# A nanobody against a DUF1937 domain-containing protein

A tryptophan on a loop gave this site its most distinctive feature, a broad aromatic ring close to acidic side chains. It belonged to the target, a DUF1937 domain-containing protein from Desulfovibrionaceae, and the binder was a 122-residue nanobody. All structures were computed, and each effect came from comparing predicted interfaces rather than from measurement.

Target sequence: MVRRIYLASPYTSPDEIQCICRYGQVCLMTAQLLREGHLVFSPIAHSHPLAGYGLPVEFEFWQRHCLSFLETWATDLWVLTLWGWEDSRGVNAEIEFARQRGLPVSLINLLGQTEPYHV

Starting nanobody: QVQLVESGGGSVQPGESLRLSCQASGRTFSDYAMAWYRQAPGKQRELVARISTRGSEEYGDSAWGRFTISRDNTRNTVYLQMTSLNVEDTAVYYCNGFRELPGRLYGYVQYWGRGTQVTVSS

Predicted complex (target, then binder):
Amino acid sequence: MVRRIYLASPYTSPDEIQCICRYGQVCLMTAQLLREGHLVFSPIAHSHPLAGYGLPVEFEFWQRHCLSFLETWATDLWVLTLWGWEDSRGVNAEIEFARQRGLPVSLINLLGQTEPYHV
Amino acid sequence: QVQLVESGGGSVQPGESLRLSCQASGRTFSDYAMAWYRQAPGKQRELVARISTRGSEEYGDSAWGRFTISRDNTRNTVYLQMTSLNVEDTAVYYCNGFRELPGRLYGYVQYWGRGTQVTVSS
Repeated sequence: MVRRIYLASPYTSPDEIQCICRYGQVCLMTAQLLREGHLVFSPIAHSHPLAGYGLPVEFEFWQRHCLSFLETWATDLWVLTLWGWEDSRGVNAEIEFARQRGLPVSLINLLGQTEPYHV
Repeated sequence: QVQLVESGGGSVQPGESLRLSCQASGRTFSDYAMAWYRQAPGKQRELVARISTRGSEEYGDSAWGRFTISRDNTRNTVYLQMTSLNVEDTAVYYCNGFRELPGRLYGYVQYWGRGTQVTVSS
């Protein structure tokens, strides 16, 4: 079954190594899901390379941009469960948006194992 | 404003154990992910352990298997239990609190304690 997956993941940290690792991890998972024949949008894989090009830093700007994919394109919200995902403001906003729209939410770990997430 | 105060540092012999505590001020402690970092003379500060608001733990390479981080939200305290200490663990240990900020992409606030000295000498 081909899915249009919005792949949410945590990113923000004062520890630059953690940010870089989180970016790499979601890119690896995105690539794996694409190889399996899914369509995938990762807000972090999308936005990380754009840093430093003079875009607004306001959360609402990026929330509007990224949520447009979740609202109109995605069939599923999947959350990559990197350490601290439950504390992520961005991930929690995406989960709440999906809950309000009745979009299926699942957790996916680094081994690619999925389970439904019931909010 | 959050203030963090570490305690429990001291001098021990190799193989011994030590428990560090970090007391936080304020009612919002449960909103913060907490961590221990350390810095030996001439080295960069490195992660020892972190614990999320939900209690999930993550450890740096040097701490794996020997140290345990925990938190008590009713006492606004985070702990680091250190076992099997060796001379390479000698450092100043710093408590850190972290929370993402509303209104800014990738915005956060963090607070650091003044640190507590741990010395392991034979």

Numbering ran sequentially along each chain, without an antibody scheme. At the start, the binder's CDR2 loop lay against target Trp83, Glu86 and Asp87 and reached Asp15. CDR3 covered target Thr12 to Pro14 and extended to Val57, Trp62 and Arg89. Each round mutated the running best and was compared with it.

## CDR2 and CDR3 on the target's loops

In round 1, p.Ser52Lys ranked far lower and was dropped. Binder Ser52, in CDR2, had packed against target Trp83, whereas the lysine variant could not be placed with confidence. A long side chain may not have fitted where the small serine sat.

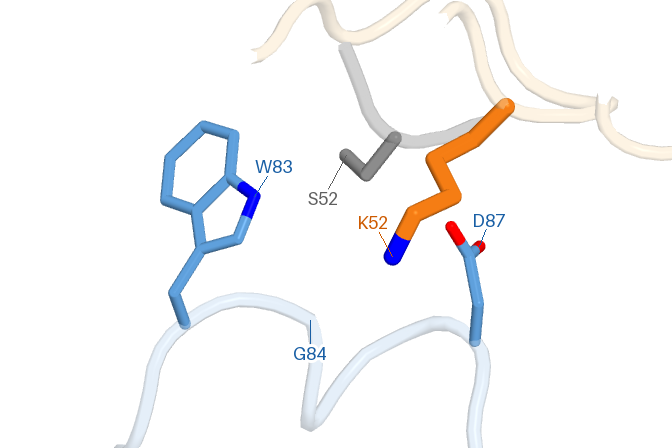
The p.Ser52Lys mutation near target Trp83, Gly84 and Asp87, with the old side chain gray, the new one orange and target residues blue. Here and below, any dashes link polar atoms that lie close in one sampled model; the discussion ignores those that don't recur across predictions.

Round 2 brought p.Leu105Tyr in CDR3, which was predicted to be beneficial and entered the running best. The leucine had rested on target Val57 and Trp62, with a backbone hydrogen bond to Val57. Tyrosine instead lay against target Glu58 and made a backbone bond to Arg89. Binder Gly103 and Arg104 gained backbone bonds to target Arg89 and Phe59, respectively, and framework Tyr37 bonded to target Asp15. Although some other contacts went, the resettled loop may have explained the gain.

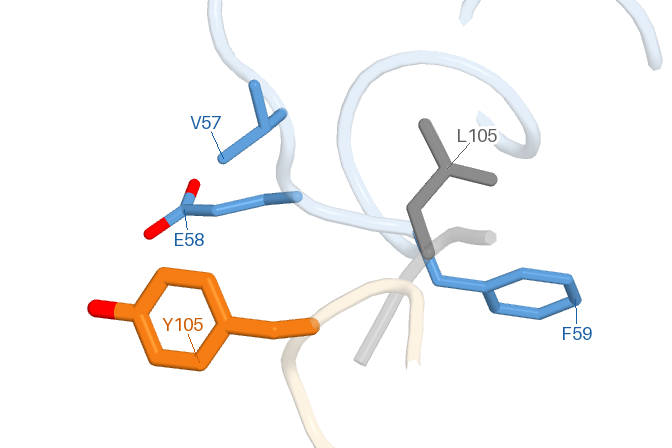
The p.Leu105Tyr mutation beside target Val57, Glu58 and Phe59, with the old binder laid onto the new pose.

The mutation of round 3, p.Glu100Leu, was expected to hurt badly and was discarded. Binder Glu100, in CDR3, had touched target Thr12 and hydrogen-bonded to the Arg89 backbone. Leucine's side chain could not accept such a bond, which may be why no reliable pose emerged.

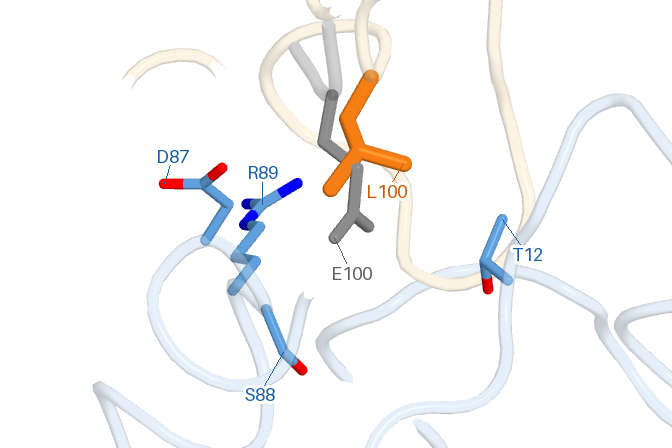
The p.Glu100Leu mutation with target Thr12, Asp87, Ser88 and Arg89.

With p.Phe98Trp, round 4 ranked higher and became the running best. Both rings at this CDR3 position packed on target Ser13 and Pro14, while binder Tyr106 lost a backbone bond to target Val57. No new contact explained the gain, though the larger indole may have covered the proline better.

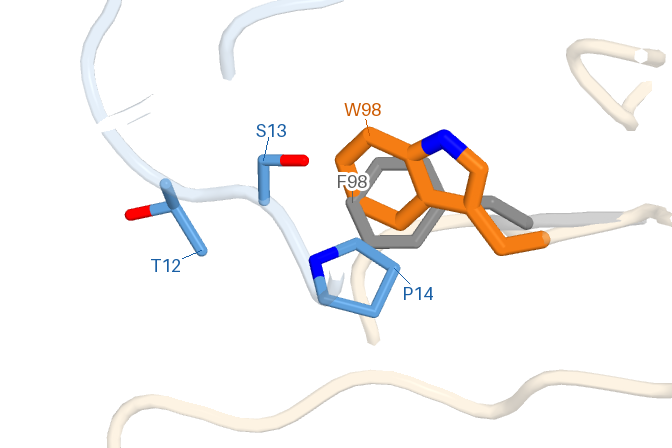
The p.Phe98Trp mutation against target Thr12, Ser13 and Pro14.

## Around target Asp87 and Arg89

Round 5 paired p.Thr53Ser/p.Gly103Tyr, which was predicted to be deleterious and was not kept. In CDR2, serine retained threonine's side-chain hydrogen bond to target Asp87 but lost its packing and backbone bond. In CDR3, tyrosine only grazed target Arg89, to which glycine had bonded. Salt bridges from binder Arg54 to target Glu86 and from binder Arg104 to target Glu58 also disappeared. Either mutation could have been responsible.

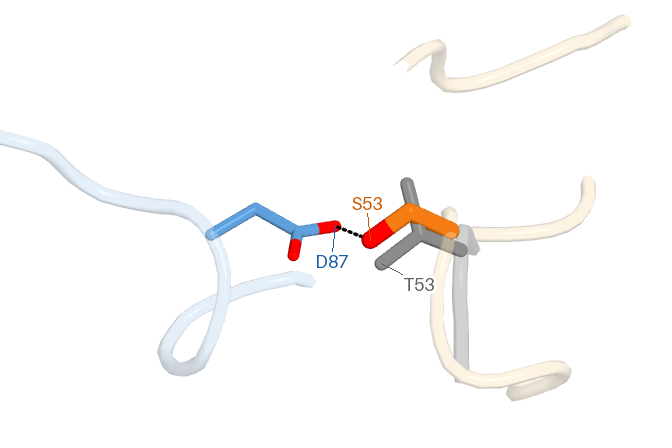
The p.Thr53Ser mutation next to target Asp87.

Round 6, p.Leu101Tyr, was predicted to be neutral, so the running best kept its leucine. Both residues at this CDR3 position bonded to target Arg89 through their own backbone, which suggested that the side chain mattered little.

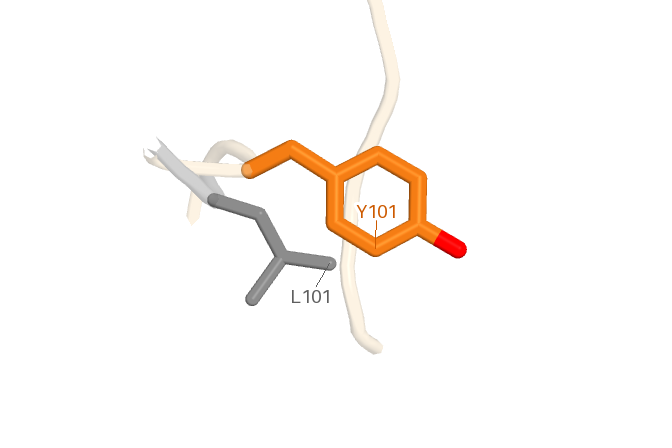
The p.Leu101Tyr mutation, with no target residue close enough to be drawn.

In round 7, the CDR3 pair p.Pro102Tyr/p.Tyr106Phe ranked lower and was set aside. Tyr102 packed on target Arg89, which proline had hardly reached. Phe106, however, left the tyrosine's site on target Val57, Glu58, Phe59 and Trp62 for Tyr11. Binder Gly103 and Arg104 lost their polar links, so the added packing may have come at the cost of the loop's arrangement.

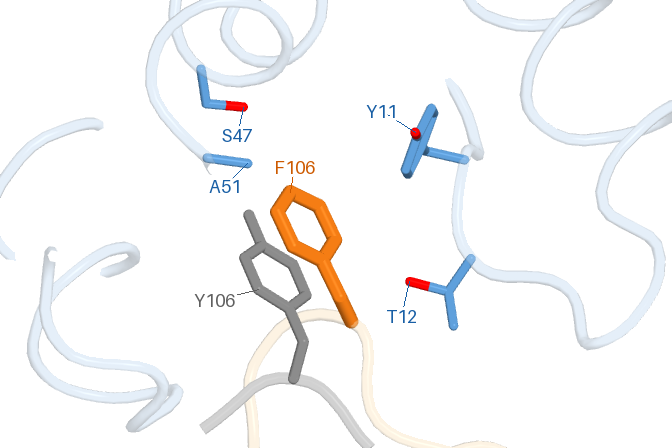
The p.Tyr106Phe mutation with target Tyr11, Thr12, Ser47 and Ala51, the old binder laid onto the new pose.

## The patches at target Trp83 and Pro14

Round 8 combined p.Ala33Ile/p.Tyr108Val, which was expected to help, and both were carried forward. In CDR1, alanine had scarcely met target Trp83 and Asp87, while the longer, branched isoleucine packed on both. In CDR3, valine preserved tyrosine's contact with target Pro14. Binder Ser56 gained packing and a hydrogen bond at target Trp83, and binder Tyr37 packed on target Asp15. A snugger fit around the tryptophan was plausible, but neither mutation was tested alone.

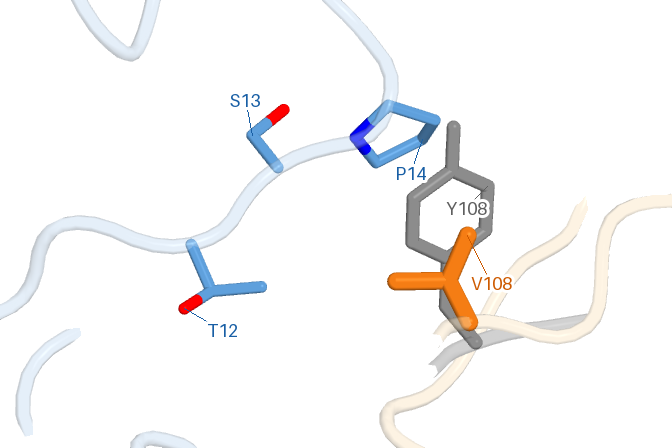
The p.Tyr108Val mutation near target Thr12, Ser13 and Pro14.

The CDR2 pair of round 9, p.Ser52Ile/p.Glu58Tyr, ranked much lower and was rejected. Ile52 extended serine's contact with target Trp83 to Glu86 and Asp87, and binder Tyr58 lay on Trp83 as the glutamate had. Yet binder Ile33 left that ring, and binder Tyr37 lost target Asp15. The added bulk may have displaced its neighbours.

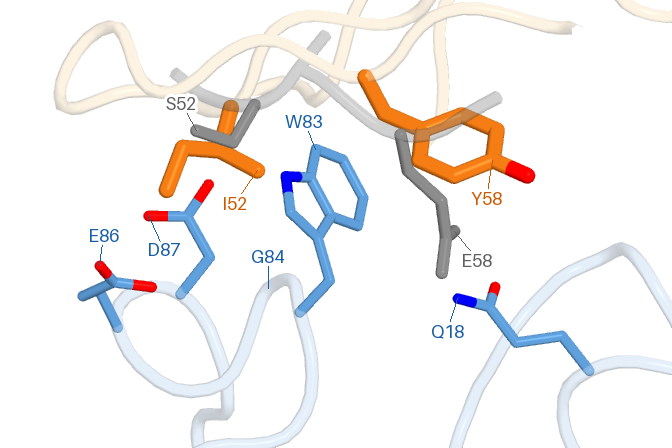
The p.Ser52Ile/p.Glu58Tyr mutations among target Gln18, Trp83, Gly84, Glu86 and Asp87.

In round 10, p.Arg104Ser/p.Val108Tyr was expected to hurt and went no further. Binder Ser104 made only glancing contacts, giving up arginine's salt bridge to target Glu58 and backbone bond to Phe59. The restored Tyr108 touched target Ser13 as well as Pro14. Losing the charge pair was a likely cost, though the two effects could not be separated.

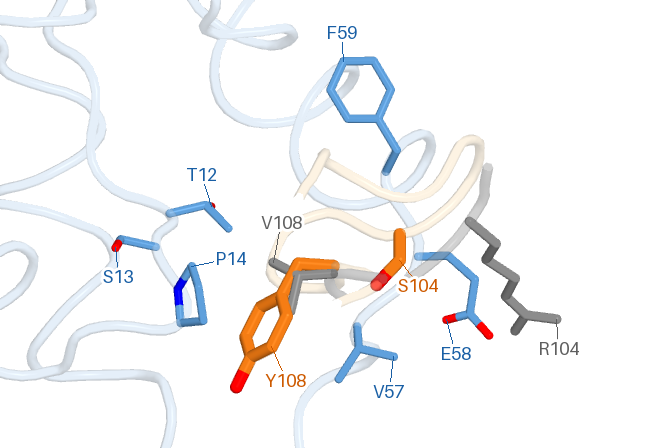
The p.Arg104Ser/p.Val108Tyr mutations with target Thr12 to Pro14 and Val57 to Phe59, the old binder laid onto the new pose.

## From target Asp15 across to Trp62

Round 11 introduced p.Arg50Phe/p.Tyr106Phe, which was predicted to be strongly deleterious and was dropped. In CDR2, Phe50 kept arginine's packing on target Gln18 and Trp83 but could not form its salt bridge to Asp15. Binder Tyr37 lost that aspartate too. Phe106 gave up target Val57 to Phe59 and lay on Tyr11, Ala51 and Trp62. Both regions changed, leaving the cause uncertain.

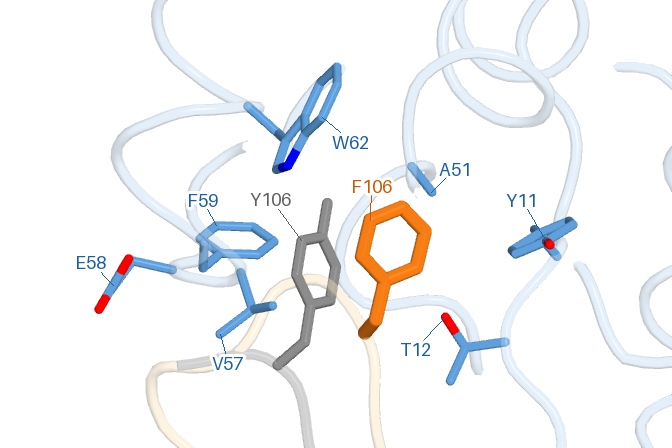
The p.Tyr106Phe mutation with target Tyr11, Thr12, Ala51, Val57 to Phe59 and Trp62.

Round 12, p.Ser52Arg, ranked far lower and was not retained. Serine's contact with target Trp83 gave way to an uncertain pose, as with lysine. Despite the acidic target residues nearby, there seemed to be too little room for a long cationic side chain.

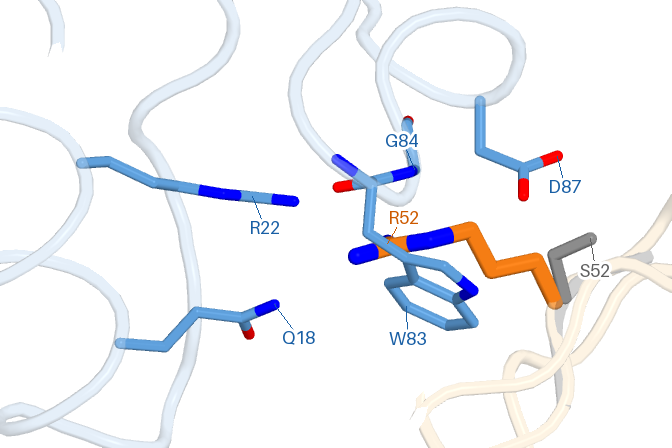
The p.Ser52Arg variant laid onto the earlier design's pose, with target Gln18, Arg22, Trp83, Gly84 and Asp87.

For round 13, p.Trp98Tyr was predicted to be deleterious, and tryptophan stayed. Tyrosine still packed on target Ser13 and Pro14, although binder Tyr37 lost its packing on target Asp15. Both single rings had now ranked below the indole, consistent with a preference for a broader surface.

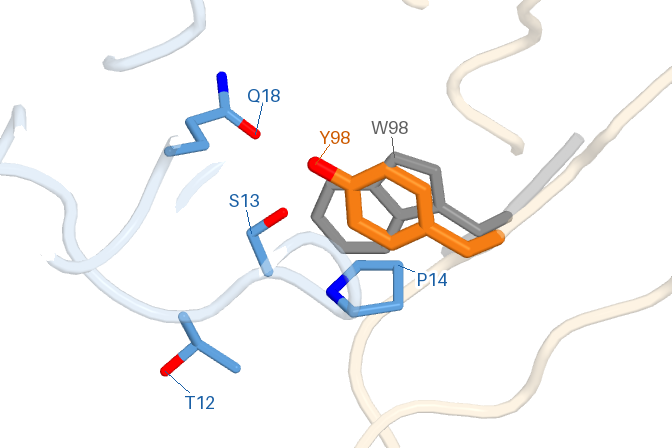
The p.Trp98Tyr mutation beside target Thr12, Ser13, Pro14 and Gln18.

In round 14, p.Arg50Tyr was expected to hurt severely and was discarded. Tyrosine kept the packing on target Gln18 and Trp83 but replaced the salt bridge to Asp15 with a hydrogen bond, while binder Tyr37 again lost the aspartate. A neutral hydroxyl was apparently a poor substitute for a positive charge.

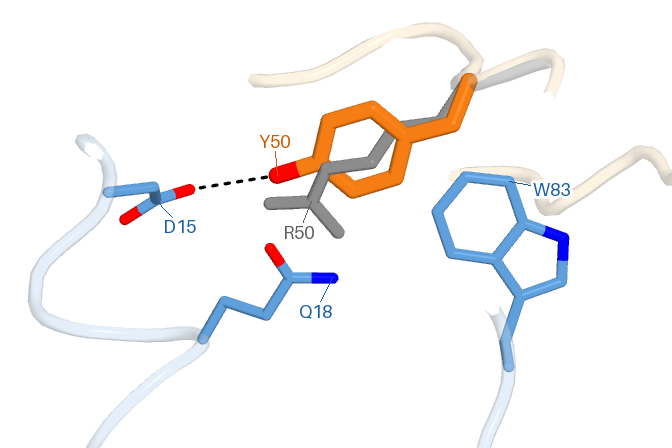
The p.Arg50Tyr mutation with target Asp15, Gln18 and Trp83.

Round 15 joined p.Arg50Asn/p.Arg104Leu, which ranked far lower and was rejected. The short Asn50 reached only target Trp83, and Leu104 held no consistent contact. The salt bridges to target Asp15 and Glu58 were both gone, as was binder Tyr37's hold on Asp15. This fitted a need for charge, without showing each mutation's share.

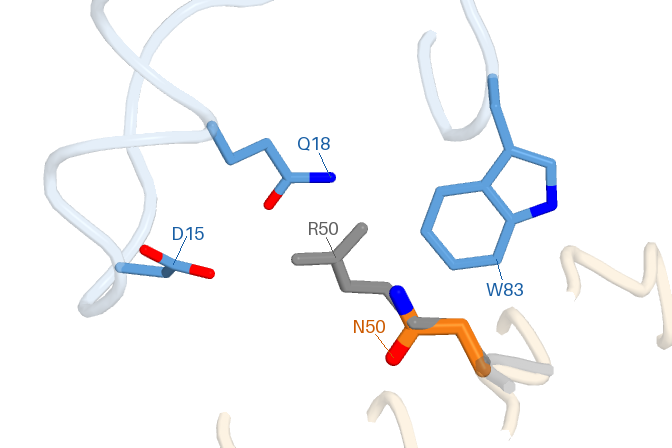
The p.Arg50Asn mutation near target Asp15, Gln18 and Trp83.

The pair in round 16, p.Ile33Pro/p.Tyr106Trp, ranked lower and was left behind. Pro33 kept isoleucine's contact with target Asp87 but not with Trp83. Binder Trp106 shifted from target Val57 to Phe59 toward Tyr11, Ser47 and Ala51, still touching Trp62, and binder Tyr37 lost target Asp15. Thinner packing in CDR1 or the rearranged CDR3 could have accounted for the drop.

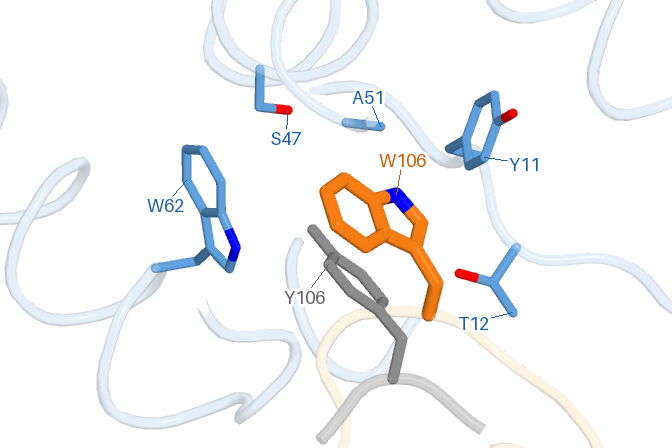
The p.Tyr106Trp mutation with target Tyr11, Thr12, Ser47, Ala51 and Trp62, the old binder laid onto the new pose.

## CDR3 along target Arg89 and Glu58

Round 17, p.Glu100Phe, was predicted to be highly deleterious and was dropped. The glutamate had packed on target Thr12 and Arg89 and bonded to the Arg89 backbone, while phenylalanine yielded no dependable pose. As with leucine, a nonpolar side chain seemed unable to replace this polar anchor.

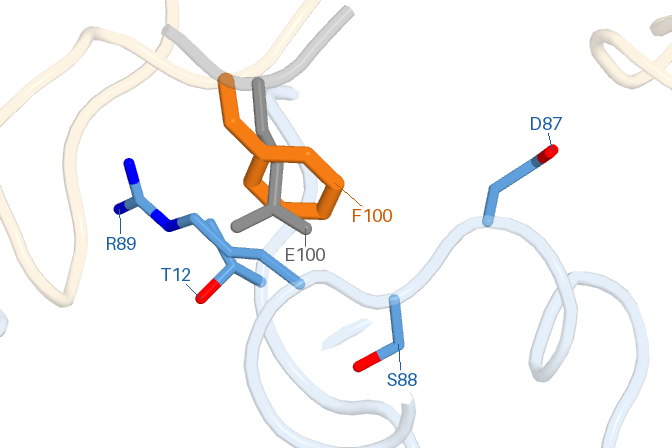
The p.Glu100Phe mutation with target Thr12, Asp87, Ser88 and Arg89.

In round 18, p.Tyr105Asn ranked about level, leaving the running best unchanged. Asparagine traded tyrosine's packing on target Glu58 for a backbone bond to Arg89, and binder Arg104 gained contacts with target Glu60. The advantage over leucine in round 2 therefore probably did not require an aromatic ring.

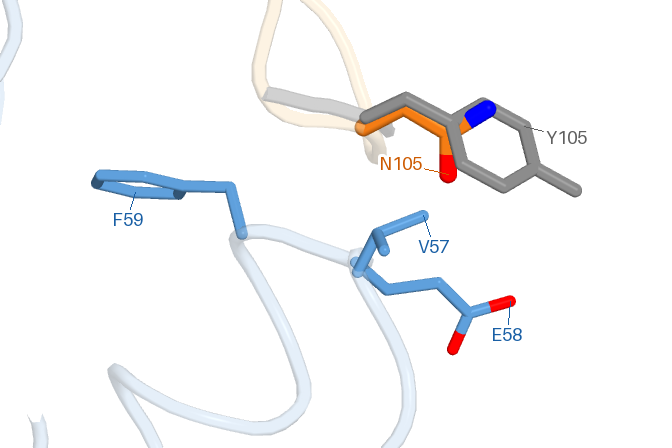
The p.Tyr105Asn mutation near target Val57, Glu58 and Phe59.

## The whole interface

The best design overall came from round 8 and carried p.Ala33Ile/p.Phe98Trp/p.Leu105Tyr/p.Tyr108Val. It ranked far higher than the start, with a confidently predicted interface.

Final nanobody: QVQLVESGGGSVQPGESLRLSCQASGRTFSDYIMAWYRQAPGKQRELVARISTRGSEEYGDSAWGRFTISRDNTRNTVYLQMTSLNVEDTAVYYCNGWRELPGRYYGVVQYWGRGTQVTVSS

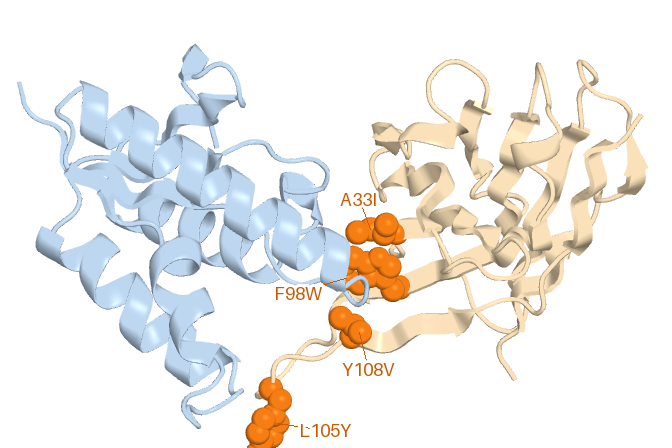
The final complex, with the target pale blue, the binder pale orange and side chains that differ from the start as orange spheres.

The predictions favored a binder with a positively charged Arg50 at target Asp15, supported by Tyr37, and a small Ser52 against target Trp83. They also favored Glu100 at the target Arg89 backbone and a broad Trp98 over target Ser13 and Pro14. Ile33 and Val108 were favored as a pair. Support for keeping binder Thr53 at target Asp87, Arg104 at target Glu58 and Tyr106 along target Val57 to Phe59 was less direct, coming only from paired mutations.

Binder position 101 accepted leucine or tyrosine, and position 105 accepted tyrosine or asparagine. The changes most clearly disfavored in the predictions were neutral residues at binder position 50, long side chains at 52 and hydrophobic replacements at 100.